A glutamate in a loop near the C-terminus stands out in this binding site, where acidic side chains mix with hydrophobic patches on helices and loops. The target is a DUF4327 domain-containing protein from Geminocystis, and the binder is an antibody Fv. All structures and binding effects here come from computation, not measurement.

Target sequence: MPTKQVIHPMVKLQQKVSSLVNSQIIQPNDSIGKVALLFGNEWSFLKSELLAFGFSMQDPVSDLLVVEKWDE

Starting binder: VH: EVQLQESGPGLVKPGGSLSLSCAASGFTSSKQLMSWVRQTPERGLEWVAYIIGELGIKYAPSTVKGRFTVSRDNAKNTLYLQMNSLTSEDTAVYYCAAYGRRRRNINDYWGQGTLVTVSS VL: DIQMTQSPASLSASVGDRVTITCRASENIGDRFAWYQQKPGKSPKLLVYNANTLQEGVPSRFSGSGSGTDFSLTISSLQPEDFATYYCQHWIVVSGTFGSGTKLEIK

Binder residues carry H: for the heavy chain or L: for the light chain, and unprefixed residues belong to the target. Numbering is sequential along each chain. The parent sequence is the best design at the time of each trial.

## Trial 1: H:27, H:57, H:99

Compared with the parent sequence, H:Phe27→Trp, H:Ile57→Val and H:Tyr99→Ser together produce far looser predicted binding. In the parent, H:Tyr99 hydrogen-bonds to Asp63 and rests against Val66, H:Ile57 covers Val21 and Asn22, and H:Phe27 grazes Glu68. Shortening two contacting side chains may be the problem, but the variant has no reliable modelled placement to confirm it.

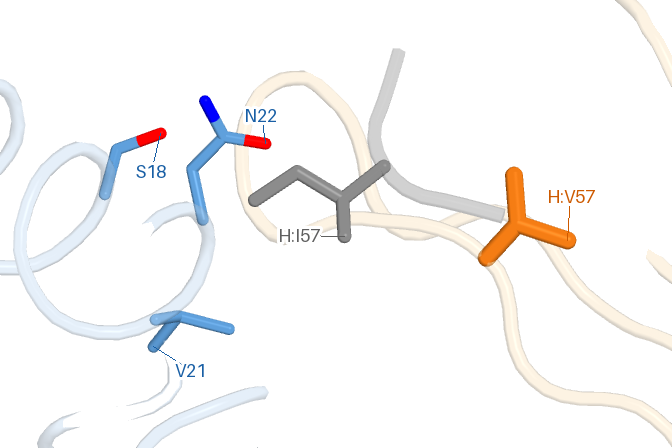
H:Ile57→Val overlaid on the parent's pose near Ser18, Val21 and Asn22, with the old side chain gray, the new one orange and target residues blue. Throughout, dashed lines are the polar contacts of just the one model drawn; the text goes by what most predictions agree on, which may be fewer bonds.

## Trial 2: H:27, H:28, H:101

Computed scoring places H:Phe27→Tyr, H:Thr28→Asp and H:Arg101→Asn far below the parent sequence, with no dependable bound structure. H:Arg101 normally forms salt bridges with Asp59 and Asp63, hydrogen-bonds to the Gly54 backbone and lies along Phe55, Val66 and Val67. Asparagine lacks that charge and reach, and the new aspartate may also repel nearby Glu68.

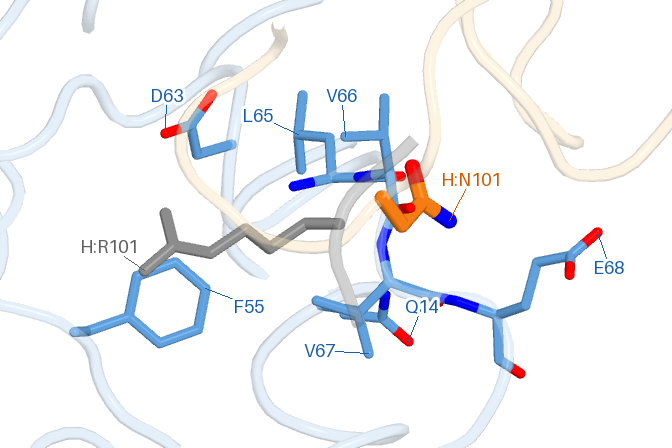
H:Arg101→Asn overlaid on the parent's pose near Phe55, Asp63, Val66 and Val67.

## Trial 3: H:32, H:104

Carrying H:Gln32→Pro and H:Arg104→Val, the binder is predicted to interact far more weakly than the parent sequence. H:Gln32 hydrogen-bonds to Glu68 in the parent, and H:Arg104 to the backbones of Ala52 and Phe53. Neither new side chain can donate a hydrogen bond, a plausible cost, though the variant's position is unresolved.

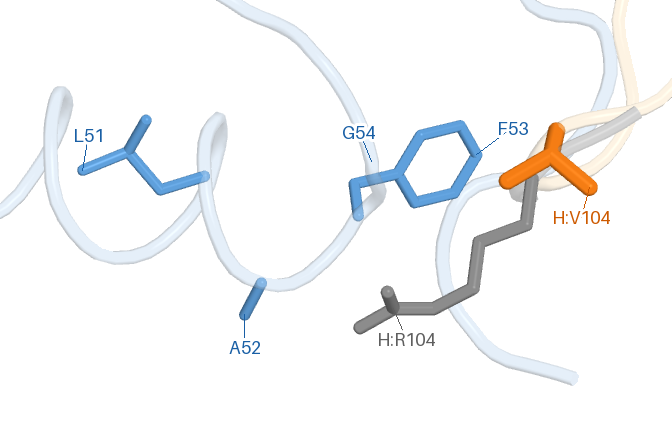
H:Arg104→Val beside Ala52, Phe53 and Gly54.

## Trial 4: H:57, H:99

The mutant with H:Ile57→Asp and H:Tyr99→Ile looks like a step backward in the prediction. H:Asp57 still touches Val21 and Asn22, but sets a charge against a partly hydrophobic patch. H:Ile99 loses the hydrogen bond to Asp63 and only brushes Val66. New hydrogen bonds to Glu68 elsewhere apparently fail to compensate.

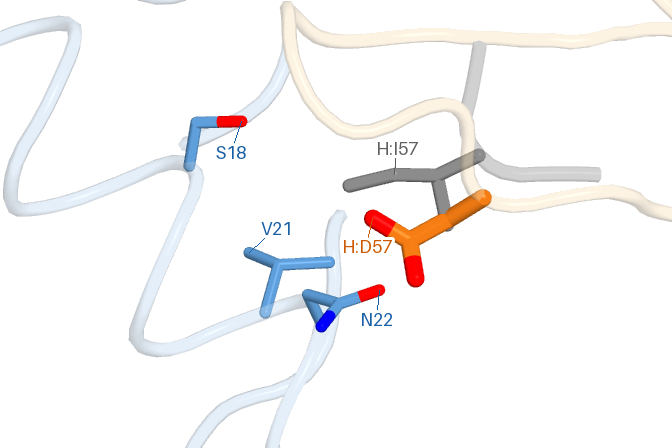
H:Ile57→Asp beside Ser18, Val21 and Asn22.

## Trial 5: H:55, H:103, L:32

The expectation is that H:Leu55→Arg, H:Arg103→Lys and L:Arg32→Lys greatly weaken binding. In the parent, H:Leu55 sits against Ser18 and Asn22, L:Arg32 meets Pro60, and H:Arg103 lies on Phe53 while hydrogen-bonding to the Ala52 and Trp70 backbones. Three patches change at once and no trustworthy complex emerges, so the cause stays open.

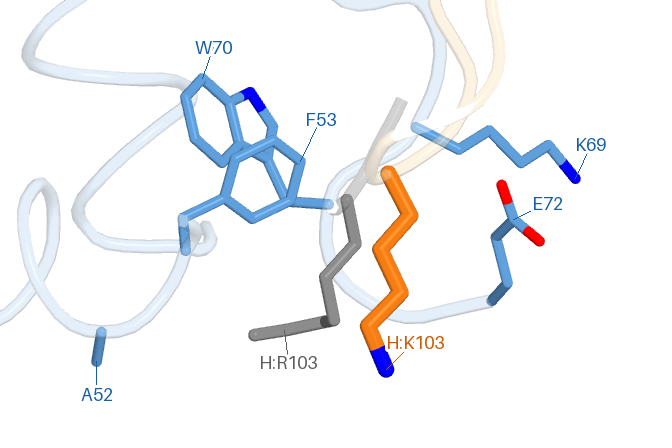
H:Arg103→Lys among Ala52, Phe53, Trp70 and Glu72.

## Trial 6: H:31, H:103

According to the structural model, H:Lys31→Arg with H:Arg103→Met sharply decreases binding. The first edit keeps a positive charge by Glu68. Methionine could still cover Phe53, but cannot donate arginine's hydrogen bonds to the target backbone. That loss is only a possible explanation, since the bound arrangement is uncertain.

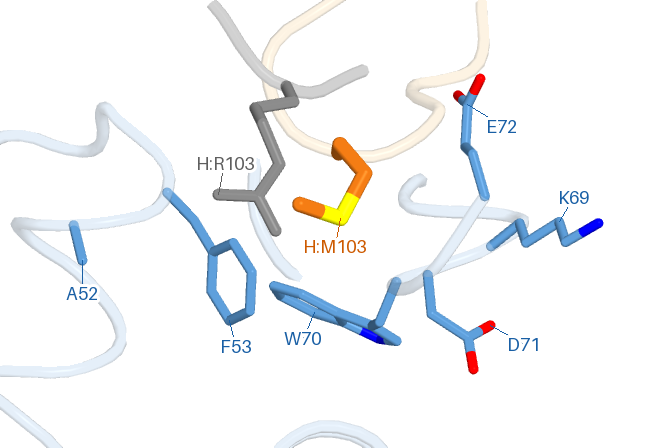
H:Arg103→Met among Ala52, Phe53, Trp70 and Glu72.

## Trial 7: H:31, L:92

Relative to the parent sequence, H:Lys31→Trp with L:Ile92→Ser produces tighter predicted binding. Where lysine leans on Glu68, tryptophan spreads across the helical residues Gln14, Gln15, Ser18 and Leu65. L:Ser92 gives up isoleucine's steady contact with Asn29. Surface buried by the broad indole ring is the likelier source of the gain, though the edits are not tested separately. Both are carried forward.

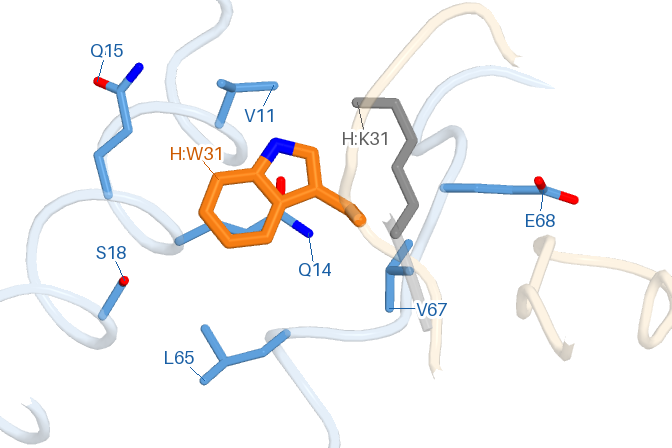
H:Lys31→Trp with Gln14, Gln15, Ser18, Leu65 and Glu68.

## Trial 8: H:31, H:101, H:103

The calculation ranks H:Trp31→Gln, H:Arg101→Met and H:Arg103→Tyr far below the parent sequence. The variant lacks the indole on the helical patch and two arginines that touch Phe53. Less packing and less positive charge against an acidic site could both matter, but the model settles on no convincing complex.

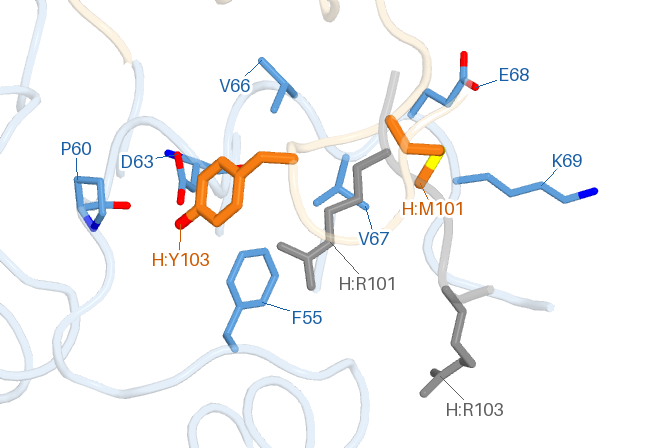
H:Arg101→Met and H:Arg103→Tyr overlaid on the parent's pose near Phe55, Asp63, Val66 and Glu68.

## Trial 9: H:57, H:103, H:107

With H:Ile57→Pro, H:Arg103→Lys and H:Asn107→Asp, the modelled interaction roughly matches that of the parent sequence, which is retained. Proline keeps Val21 but loses Pro28 and Ser62. Lysine stays on Phe53 and reaches Glu72, without arginine's bonds to the target backbone. H:Asp107 trades a hydrogen bond to Glu68 for a like-charge encounter. The contacts do not explain why these losses cost so little, but lysine is evidently tolerable at H:103 in this setting.

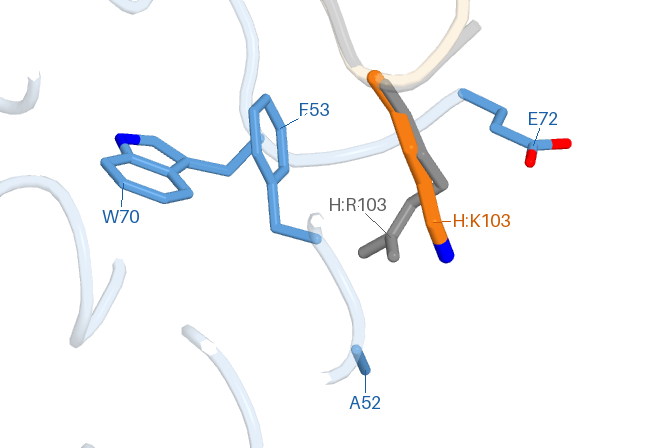
H:Arg103→Lys beside Ala52, Phe53, Trp70 and Glu72.

## Trial 10: H:52, H:100, H:107

As modelled, the mutant with H:Ile52→Leu, H:Gly100→Val and H:Asn107→Arg looks like an improvement. The edited residues offer no clear reason: H:Leu52 keeps Leu65 but loses Val66, H:Val100 skims Val66 and Glu68 as glycine does, and H:Arg107 lets go of Glu68. Elsewhere, the H:Thr28 backbone gains a hydrogen bond to Glu68 as H:Gln32 loses one, and H:Leu55 and H:Ile57 pick up Asn22. The benefit may come from the loops resettling. All three edits join the parent sequence.

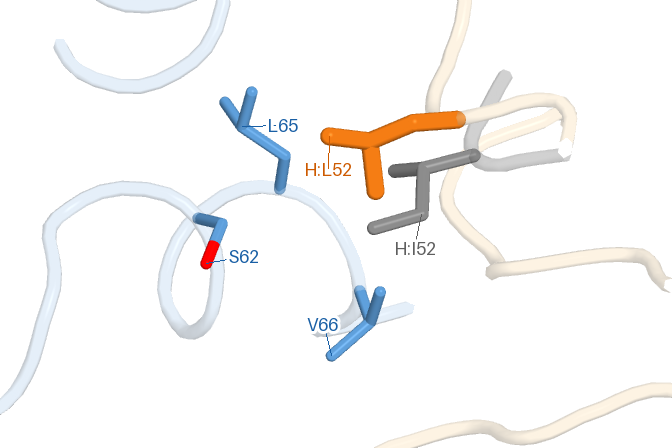
H:Ile52→Leu beside Ser62, Leu65 and Val66.

## Trial 11: H:54, H:104

H:Glu54→Arg with H:Arg104→Asp is expected to weaken binding severely. In the parent, H:Glu54 hardly reaches Gln15 and H:Arg104 has no persistent contact, so direct contacts do not account for the drop. The variant cannot be placed reliably, but reversing a charge in CDR-H3 may reduce attraction to the acidic site.

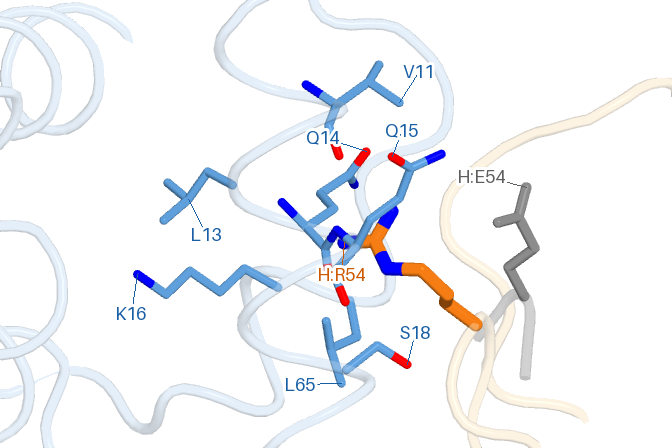
H:Glu54→Arg overlaid on the parent's pose near Gln14, Gln15, Lys16 and Ser18.

## Trial 12: H:29, H:55, H:100

In the structural model, H:Ser29→Leu, H:Leu55→Val and H:Val100→Gly greatly decrease binding. Leucine cannot reproduce the H:Ser29 hydrogen bond to the Glu68 backbone, valine has less reach toward Ser18 and Asn22, and glycine may loosen CDR-H3. With no well-defined complex, any of these could contribute.

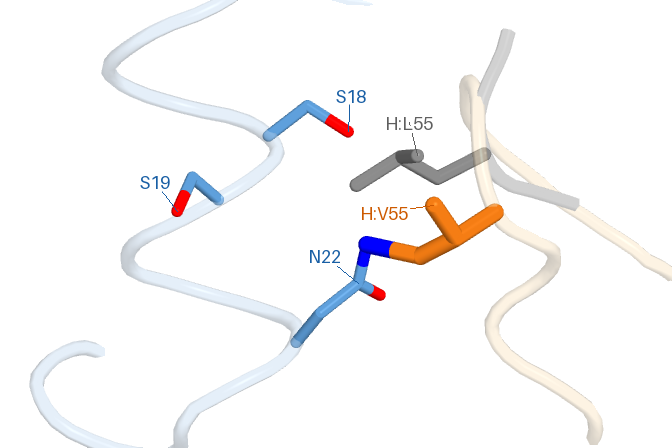
H:Leu55→Val beside Ser18, Ser19 and Asn22.

## Trial 13: H:54, H:101, H:102

Against the parent sequence, H:Glu54→Tyr, H:Arg101→Lys and H:Arg102→Val give much looser computed binding. H:Lys101 holds Val66 and Val67 but loses Phe55 and the hydrogen bond to the Gly54 backbone, suggesting that charge alone is insufficient here. H:Val102 touches Lys69 but removes a positive charge near Glu72, and H:Tyr54 finds no lasting partner.

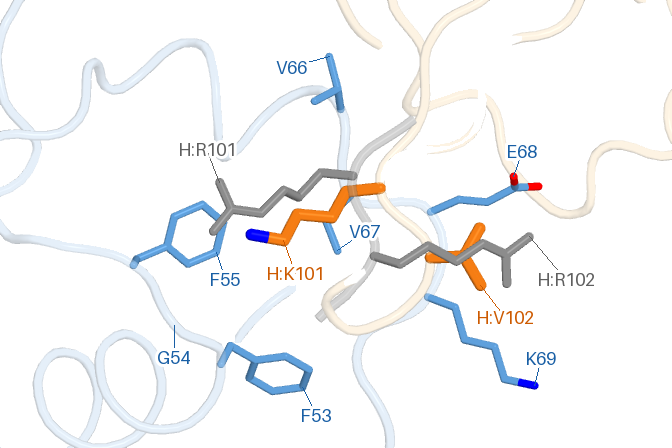
H:Arg101→Lys and H:Arg102→Val with Gly54, Phe55, Val66, Val67 and Lys69.

## Trial 14: H:29, H:31, L:92

The prediction puts H:Ser29→Phe, H:Trp31→Lys and L:Ser92→Asn far below the parent sequence. The edits remove both the hydroxyl that bonds to the Glu68 backbone and the indole on the helical patch. These probably matter more than the glancing contact of L:Ser92 with Asn29, though no credible pose is available to check.

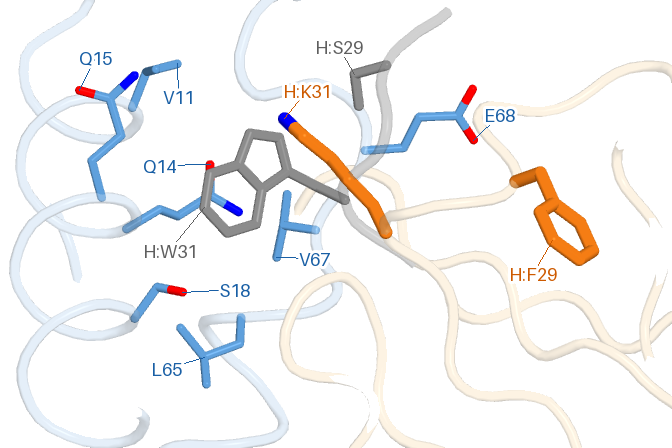
H:Trp31→Lys and H:Ser29→Phe with Gln14, Gln15, Ser18, Leu65 and Glu68.

## Trial 15: H:31, H:32

Carrying H:Trp31→Lys and H:Gln32→Tyr, the binder forms a far weaker predicted interaction than the parent sequence. Lysine leaves Gln14, Gln15 and Ser18 and only grazes Leu65, Val66 and Glu68. H:Tyr32 gains a hydrogen bond to Glu68, but H:Thr28 and H:Ser29 lose theirs. The result fits a preference for a large ring at H:31.

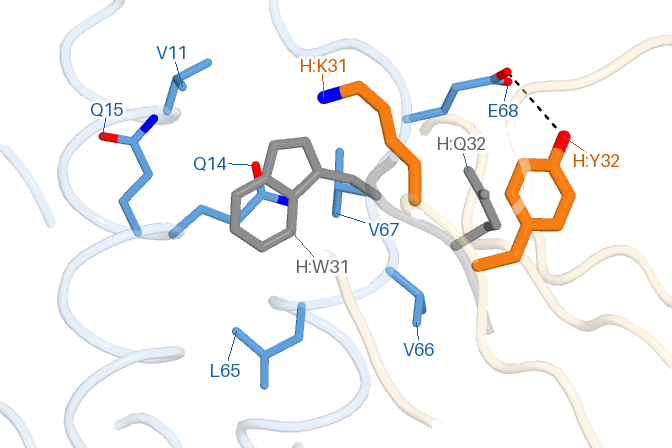
H:Trp31→Lys and H:Gln32→Tyr with Gln14, Gln15, Leu65, Val66 and Glu68.

## The resulting design

The best design comes from trial 10 and is predicted to bind far better than the start. It carries H:Lys31→Trp, H:Ile52→Leu, H:Gly100→Val, H:Asn107→Arg and L:Ile92→Ser.

Final binder: VH: EVQLQESGPGLVKPGGSLSLSCAASGFTSSWQLMSWVRQTPERGLEWVAYILGELGIKYAPSTVKGRFTVSRDNAKNTLYLQMNSLTSEDTAVYYCAAYVRRRRNIRDYWGQGTLVTVSS VL: DIQMTQSPASLSASVGDRVTITCRASENIGDRFAWYQQKPGKSPKLLVYNANTLQEGVPSRFSGSGSGTDFSLTISSLQPEDFATYYCQHWSVVSGTFGSGTKLEIK

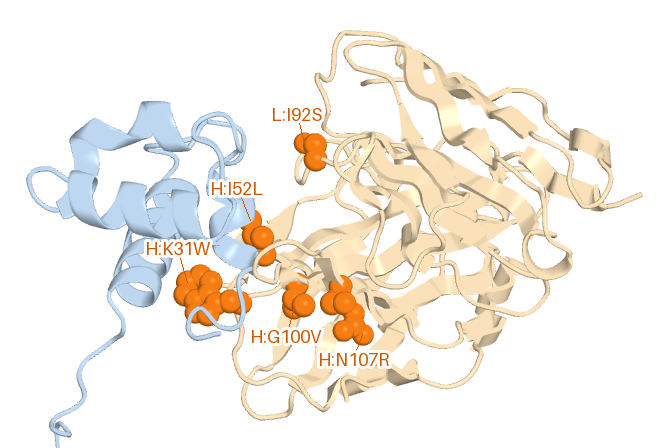
The whole final complex, with the target pale blue, the binder pale orange and side chains that differ from the start as orange spheres.

## What the target wants

Every trial combines edits, so preferences at single positions are inferences. On the helical surface, the predictions favor a broad aromatic at H:31, covering Gln14, Gln15, Ser18 and Leu65, with aliphatic side chains at H:52, H:55 and H:57 against Leu65, Ser18, Val21 and Asn22. A small hydroxyl side chain at H:29 and the backbone of H:28 hold Glu68.

In CDR-H3, they favor arginine at H:101, long enough to lie along Phe55, Val66 and Val67 while bonding to the Gly54 backbone, and a long cation at H:103 over Phe53, where lysine can be tolerated. H:Tyr59 and L:Val93 on Pro28, and L:Arg32 paired with Asp63, complete the interface.

The predictions disfavor combinations that remove the H:31 indole, replace arginines across H:101 to H:104 with neutral or acidic residues, put bulky hydrophobes at H:29 or shrink H:Tyr99.